The target is a bacterial STAS/SEC14 domain-containing protein, or possibly one domain of it: MSVIRVEAQLTPGQLLEAVAQLPRSELKRFAEKVLALVPRQDRGRLSRTESSLLKKINQGVPEDLQARFDALVAKRQIGDLAAAEHDELLSLTEQLEALDAKRVGYLAELARYRRTSLPDLMTELGIKQPPYA

The starting design is a 73-residue minibinder: MILIIILAMILTALRKLKRALLELMWSAIDNADDDDDEADNIIDIALSKFNQAEELNKKVRKKYDKEIKKAKQ

The site runs along a helical stretch of the target, from Leu90 to Arg112, and continues through Leu118, Pro119 and Met122 to a loop ending at Ala133. It presents acidic side chains at Glu94, Glu97 and Asp100, small hydrophobic ones at Ala101 and Val104, and a positive charge at Arg112. The binder meets it with two helices. Each variant is compared with the incumbent, the best design up to that point. None of these binders has been made or tested, and all structures and binding effects are predictions.

Consider binder Ala32 to Leu. Relative to the starting design, predicted affinity is lowered. Alanine, on the first helix, rests against the target's Pro119, whereas the leucine variant cannot be placed reliably on the target. There may be too little room here for a larger side chain.

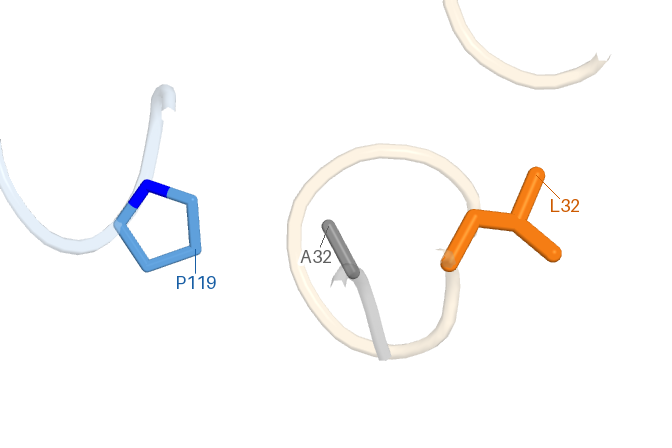
Ala32 to Leu beside the target's Pro119, with the old side chain gray, the new one orange and target residues blue. These views use one predicted model apiece and draw its polar contacts as dashes; the discussion ignores those that don't recur across predictions.

Grafting Leu22 to Phe and Phe50 to Arg onto the incumbent loosens its modelled grip. Leu22 lies against the target's Glu97, Asp100, Ala101 and Tyr132, while Phe50, on the second helix, covers Ala98 and Ala101. The variant's position is uncertain. Crowding at 22 or a charge on the alanine surface could be responsible, and the pair cannot be separated.

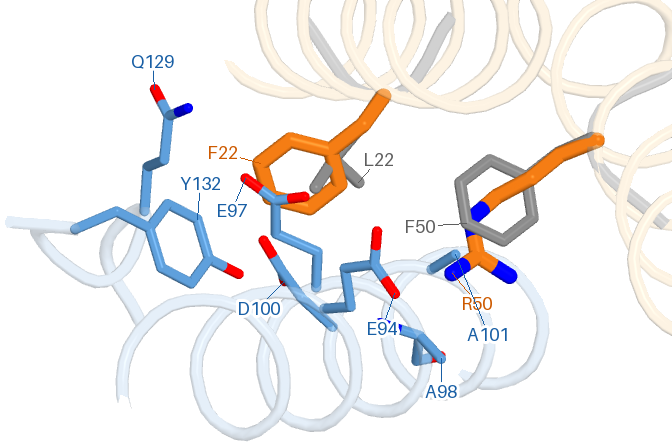
Leu22 to Phe and Phe50 to Arg, overlaid on the earlier pose, near target residues including Glu97, Ala98, Ala101 and Tyr132.

Set Asp30 to Lys against the incumbent, and the predicted advantage goes to the variant. The aspartate has no lasting contact with the target. Lysine lies along Gln129 in the target's loop and hydrogen-bonds to it, so its extra reach probably explains the gain. Lys30 is carried forward.

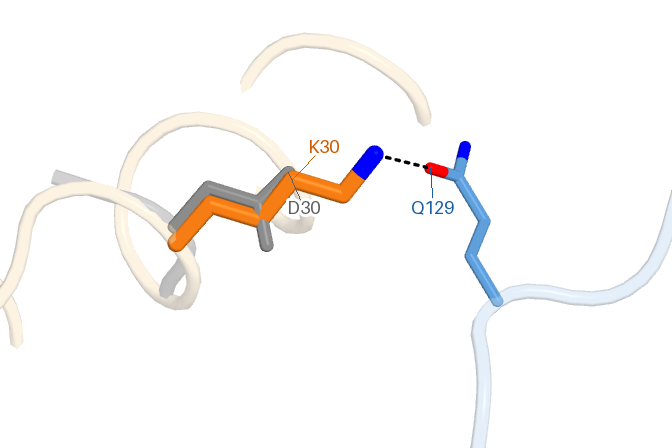
Asp30 to Lys with the target's Gln129.

Given Trp26 to Phe, the variant is expected to fall far short of the incumbent in binding. Trp26 touches the target's Asp100, Val104, Met122, Lys128, Gln129 and Pro130, and donates a hydrogen bond to Asp100. With phenylalanine, no dependable complex emerges. A smaller ring with no donor is apparently a poor substitute.

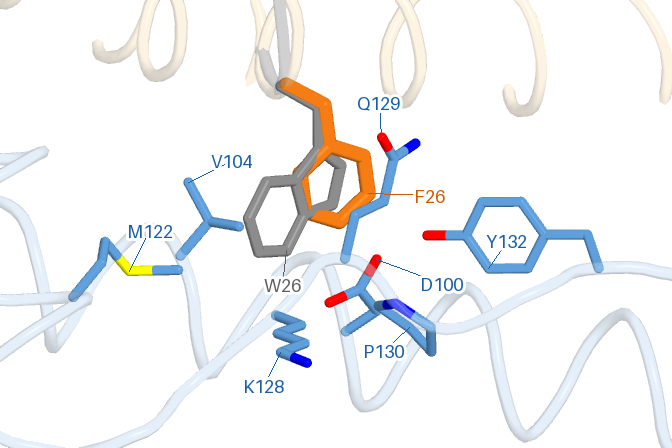
Trp26 to Phe, overlaid on the earlier pose, among target residues including Asp100, Val104, Met122 and Pro130.

Now take Arg19 to Leu. Predicted affinity drops sharply. This first-helix arginine forms a salt bridge with the target's Glu97 and lies against Tyr132. Leucine offers hydrocarbon but no charge, and the binding arrangement becomes uncertain, which suggests that the ion pair matters.

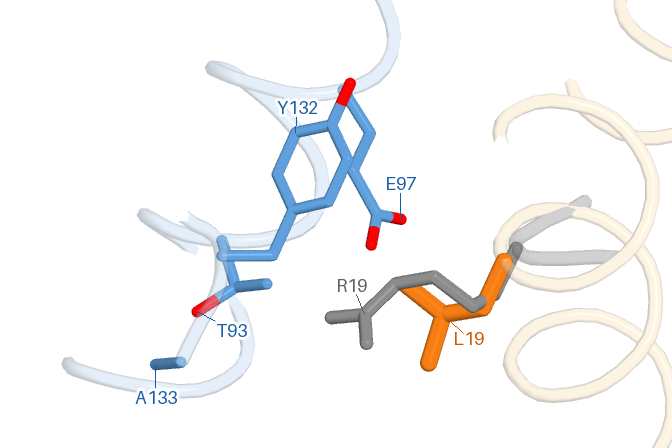
Arg19 to Leu, overlaid on the earlier pose, with the target's Thr93, Glu97, Tyr132 and Ala133.

Introducing Trp26 to Gln greatly loosens the predicted grip. Glutamine could in principle donate a hydrogen bond to Asp100, but it lacks the broad ring that spans Val104, Met122 and the loop, and again the binder has no reliable placement. Taken with the phenylalanine result, this suggests that the pocket needs what tryptophan combines: a large flat surface and a donor.

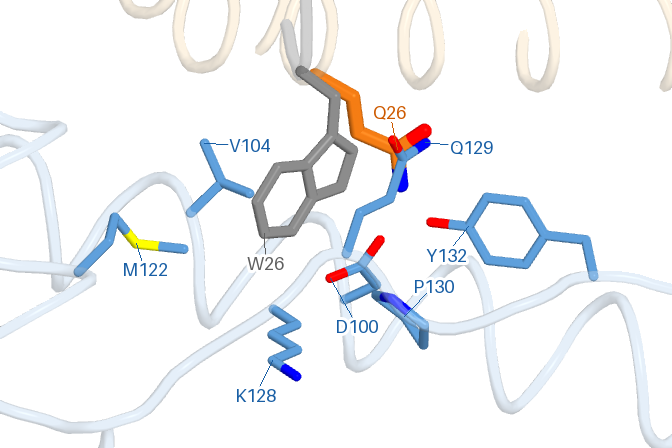
Trp26 to Gln, overlaid on the earlier pose, among target residues including Asp100, Val104, Met122 and Gln129.

Compare Lys18 to Arg plus Asp44 to Asn with the incumbent: in computed binding, the variant comes out ahead. Lys18 only grazes the target's Glu94, whereas arginine forms a salt bridge with it. On the second helix, Asn44 gives up the bridge to the target's Arg112, and binder Asp40 takes it over. Binder Arg15 also loses contact with Leu90. Neither change can be credited alone, and both are kept.

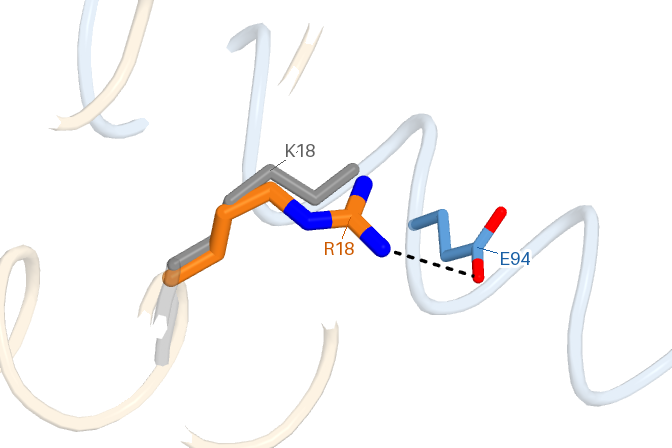
Lys18 to Arg with the target's Glu94.

With Leu47 to Asn, the variant is expected to bind far less well than the incumbent. Leucine, on the second helix, presses against the target's Ala101. Asparagine instead hydrogen-bonds to that residue's backbone, and binder Asn44 gains a hydrogen bond to Arg112. These bonds seem not to repay the cost of putting a polar group in a hydrophobic contact.

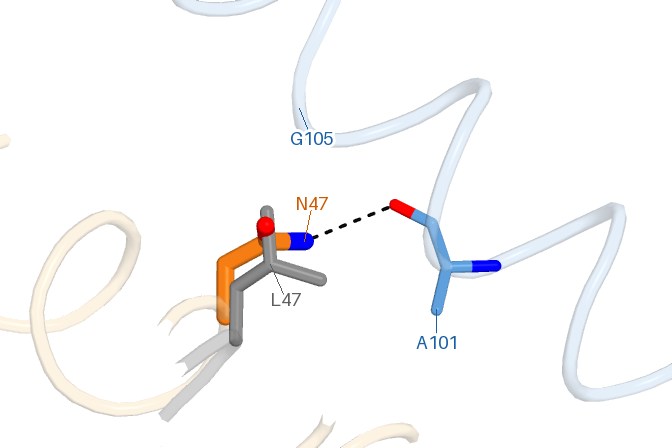
Leu47 to Asn with the target's Ala101 and Gly105.

Consider Met25 to Gln together with Asp34 to Ser. Modelled affinity is much reduced. Met25 sits on the target's Val104, and Asp34, late in the first helix, is near the like charge of the target's Asp120. The variant finds no well-defined position. Removing a repulsion would normally help, so the polar group at 25 is the likelier cause, though it is not tested alone.

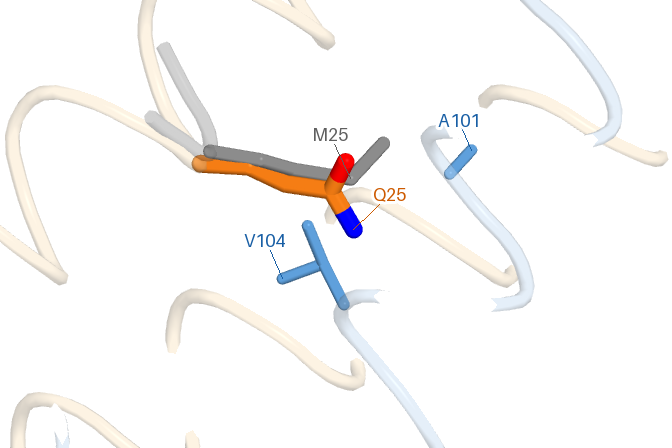
Met25 to Gln with the target's Ala101 and Val104.

Placing Ala32 to Ile on the incumbent weakens its predicted hold. Isoleucine loses alanine's contact with Pro119 and makes no stable replacement, although binder Arg15 regains Leu90. Both larger side chains tried here fare worse, consistent with a close approach that suits a small residue.

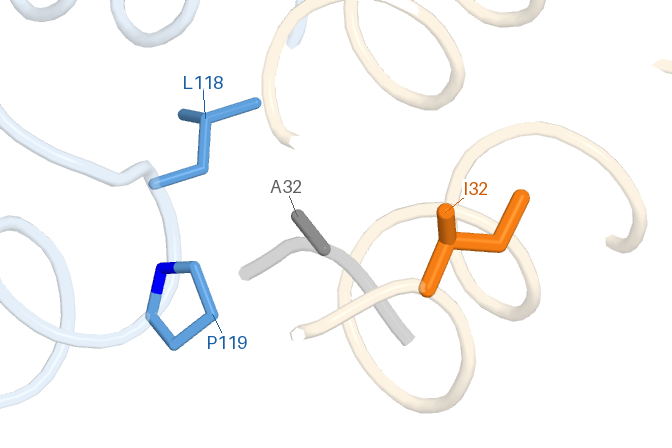
Ala32 to Ile with the target's Leu118 and Pro119.

Weigh Arg15 to His and Phe50 to Leu against the incumbent, and the prediction favors the incumbent by a wide margin. Arg15 pairs with the target's Glu94, and Phe50 covers Ala98 and Ala101. The variant cannot be docked with any certainty. Histidine is shorter and mostly neutral, while leucine offers less surface than phenylalanine, so either could contribute.

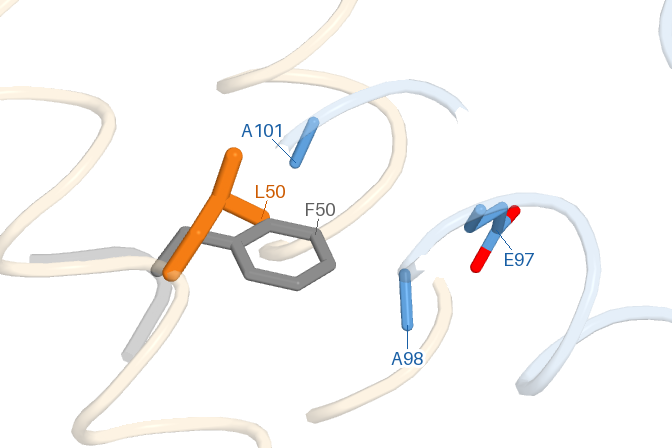
Phe50 to Leu with the target's Glu97, Ala98 and Ala101.

Given Asp40 to Leu, the variant is expected to surpass the incumbent in binding. Aspartate forms a salt bridge with the target's Arg112. Leucine gives that up but stays against the arginine and also reaches Ala108 and Leu118. Elsewhere, binder Glu23 gains a hydrogen bond to Gln129, and Ala32 and Asp36 meet Leu118 as Ile29 leaves it. Filling this hydrophobic patch appears to be worth more than the ion pair. Leu40 is retained.

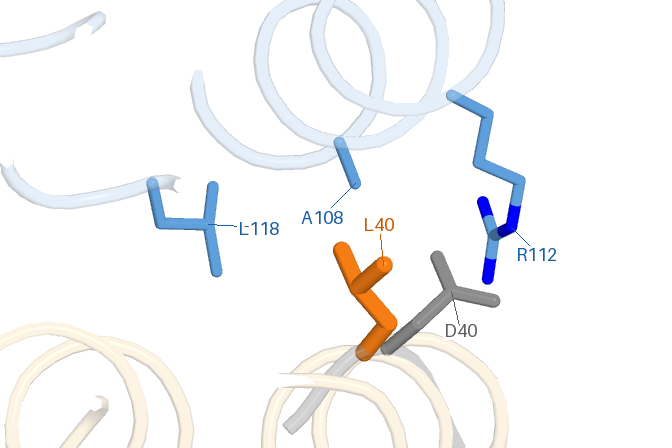
Asp40 to Leu with the target's Ala108, Arg112 and Leu118.

Next come Asp36 to Gln and Asn44 to Asp. Predicted affinity is raised. Early in the second helix, Asp36 touches the target's Leu118 and hydrogen-bonds to its backbone. Glutamine, which can both donate and accept, bonds to the backbones of Thr116 and Leu118 and lies against Ser117. Asp44 restores the bridge to Arg112, which asparagine scarcely reaches, and binder Ile29 returns to Leu118. The gain belongs to the pair, and both enter the incumbent.

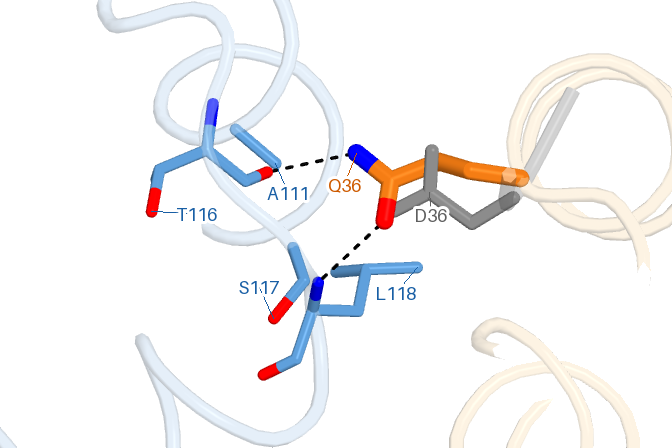
Asp36 to Gln with the target's Ala111, Thr116, Ser117 and Leu118.

Grafting Ile29 to Tyr onto the incumbent severely loosens its computed grip. Isoleucine nestles among the target's Val104, Leu118 and Met122. Tyrosine keeps these contacts and adds Leu107, but binder Ala32 loses Pro119 and Ile43 loses Val104. The bulky ring may be levering its neighbors off the surface.

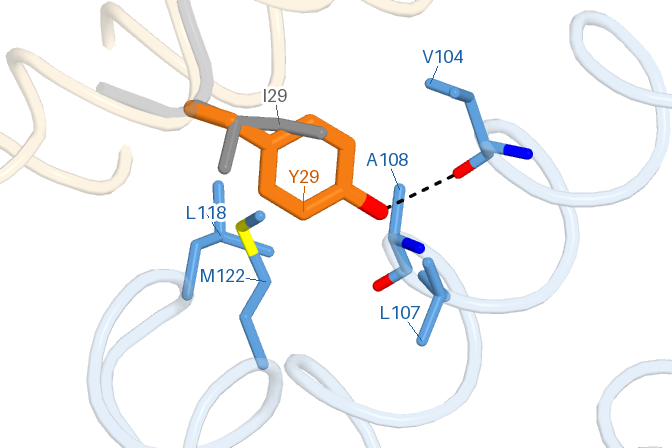
Ile29 to Tyr among the target's Val104, Leu107, Ala108, Leu118 and Met122.

Set Met9 to Ala against the incumbent, and predicted binding is roughly a tie. Neither side chain, early in the first helix, engages the target consistently. Binder Ile29 loses contact with Met122 at no evident cost. Met9 stays.

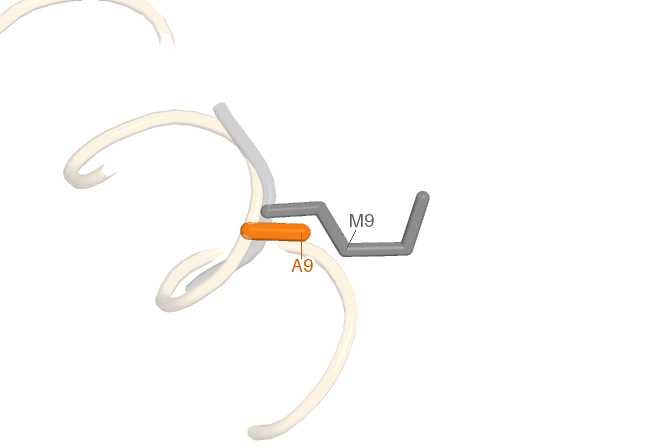
Met9 to Ala, with no target residue near enough to draw.

With Arg61 to Gln, the variant is expected to bind about as well as the incumbent. This second-helix arginine forms a salt bridge with the target's Glu94, while glutamine makes no persistent contact, and Ile29 again loses Met122. The bridge may be redundant, since binder Arg15 and Arg18 also pair with Glu94. The incumbent is unchanged.

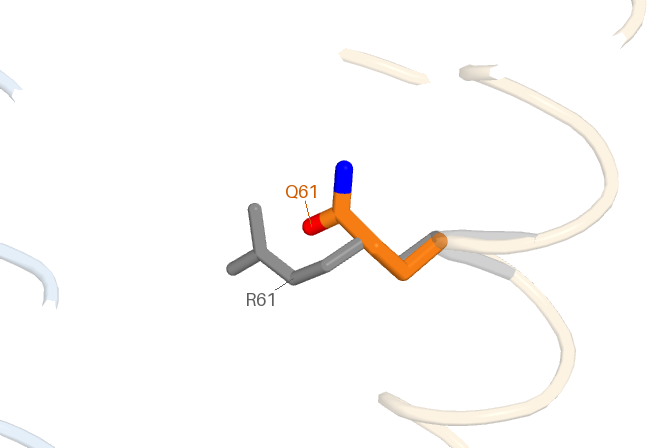
Arg61 to Gln, with the old binder overlaid on the new pose and no target residue near enough to draw.

Consider Arg18 to Lys. Predicted affinity is essentially unaltered. Lysine now forms the same salt bridge with Glu94 as arginine, and binder Arg15 settles against that glutamate too. Either positive side chain seems to serve in this background, which cautions against crediting Arg18 for the earlier paired gain. Arg18 remains.

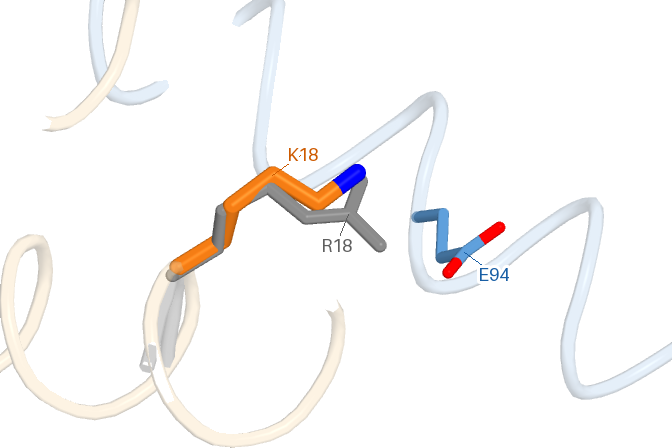
Arg18 to Lys with the target's Glu94.

The best design overall carries Lys18 to Arg, Asp30 to Lys, Asp36 to Gln and Asp40 to Leu, with position 44 back at its original aspartate. It is predicted to bind far better than the start, through a confidently modelled interface. Its sequence is: MILIIILAMILTALRKLRRALLELMWSAIKNADDDQDEALNIIDIALSKFNQAEELNKKVRKKYDKEIKKAKQ

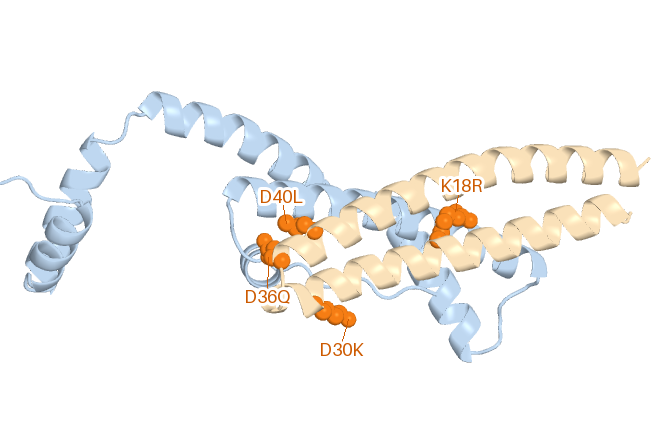
The whole final complex, with the target pale blue, the binder pale orange and side chains that differ from the start as orange spheres.

For this target, the predictions favor a closely fitted hydrophobic center. Binder position 26 needs tryptophan, spanning Val104, Met122 and the loop while bonding to Asp100. Position 29 suits isoleucine, 32 a small alanine, and 40 and 47 leucine, over the target's Ala108 and Ala101 respectively. Leu22, Met25 and Phe50 are sensible to keep, although they are changed only within pairs.

Around this center, the predictions favor arginine at 19 for the target's Glu97 and lysine at 30 for Gln129. With less direct evidence, they support Arg15 and either arginine or lysine at 18 for Glu94, Gln36 for the loop backbone, and Asp44 for Arg112. Positions 9 and 61 tolerate the substitutions tried. The changes to avoid are replacing Trp26, removing the charge at 19, adding bulk at 29 or 32, and making 47 polar, even when doing so gains a hydrogen bond.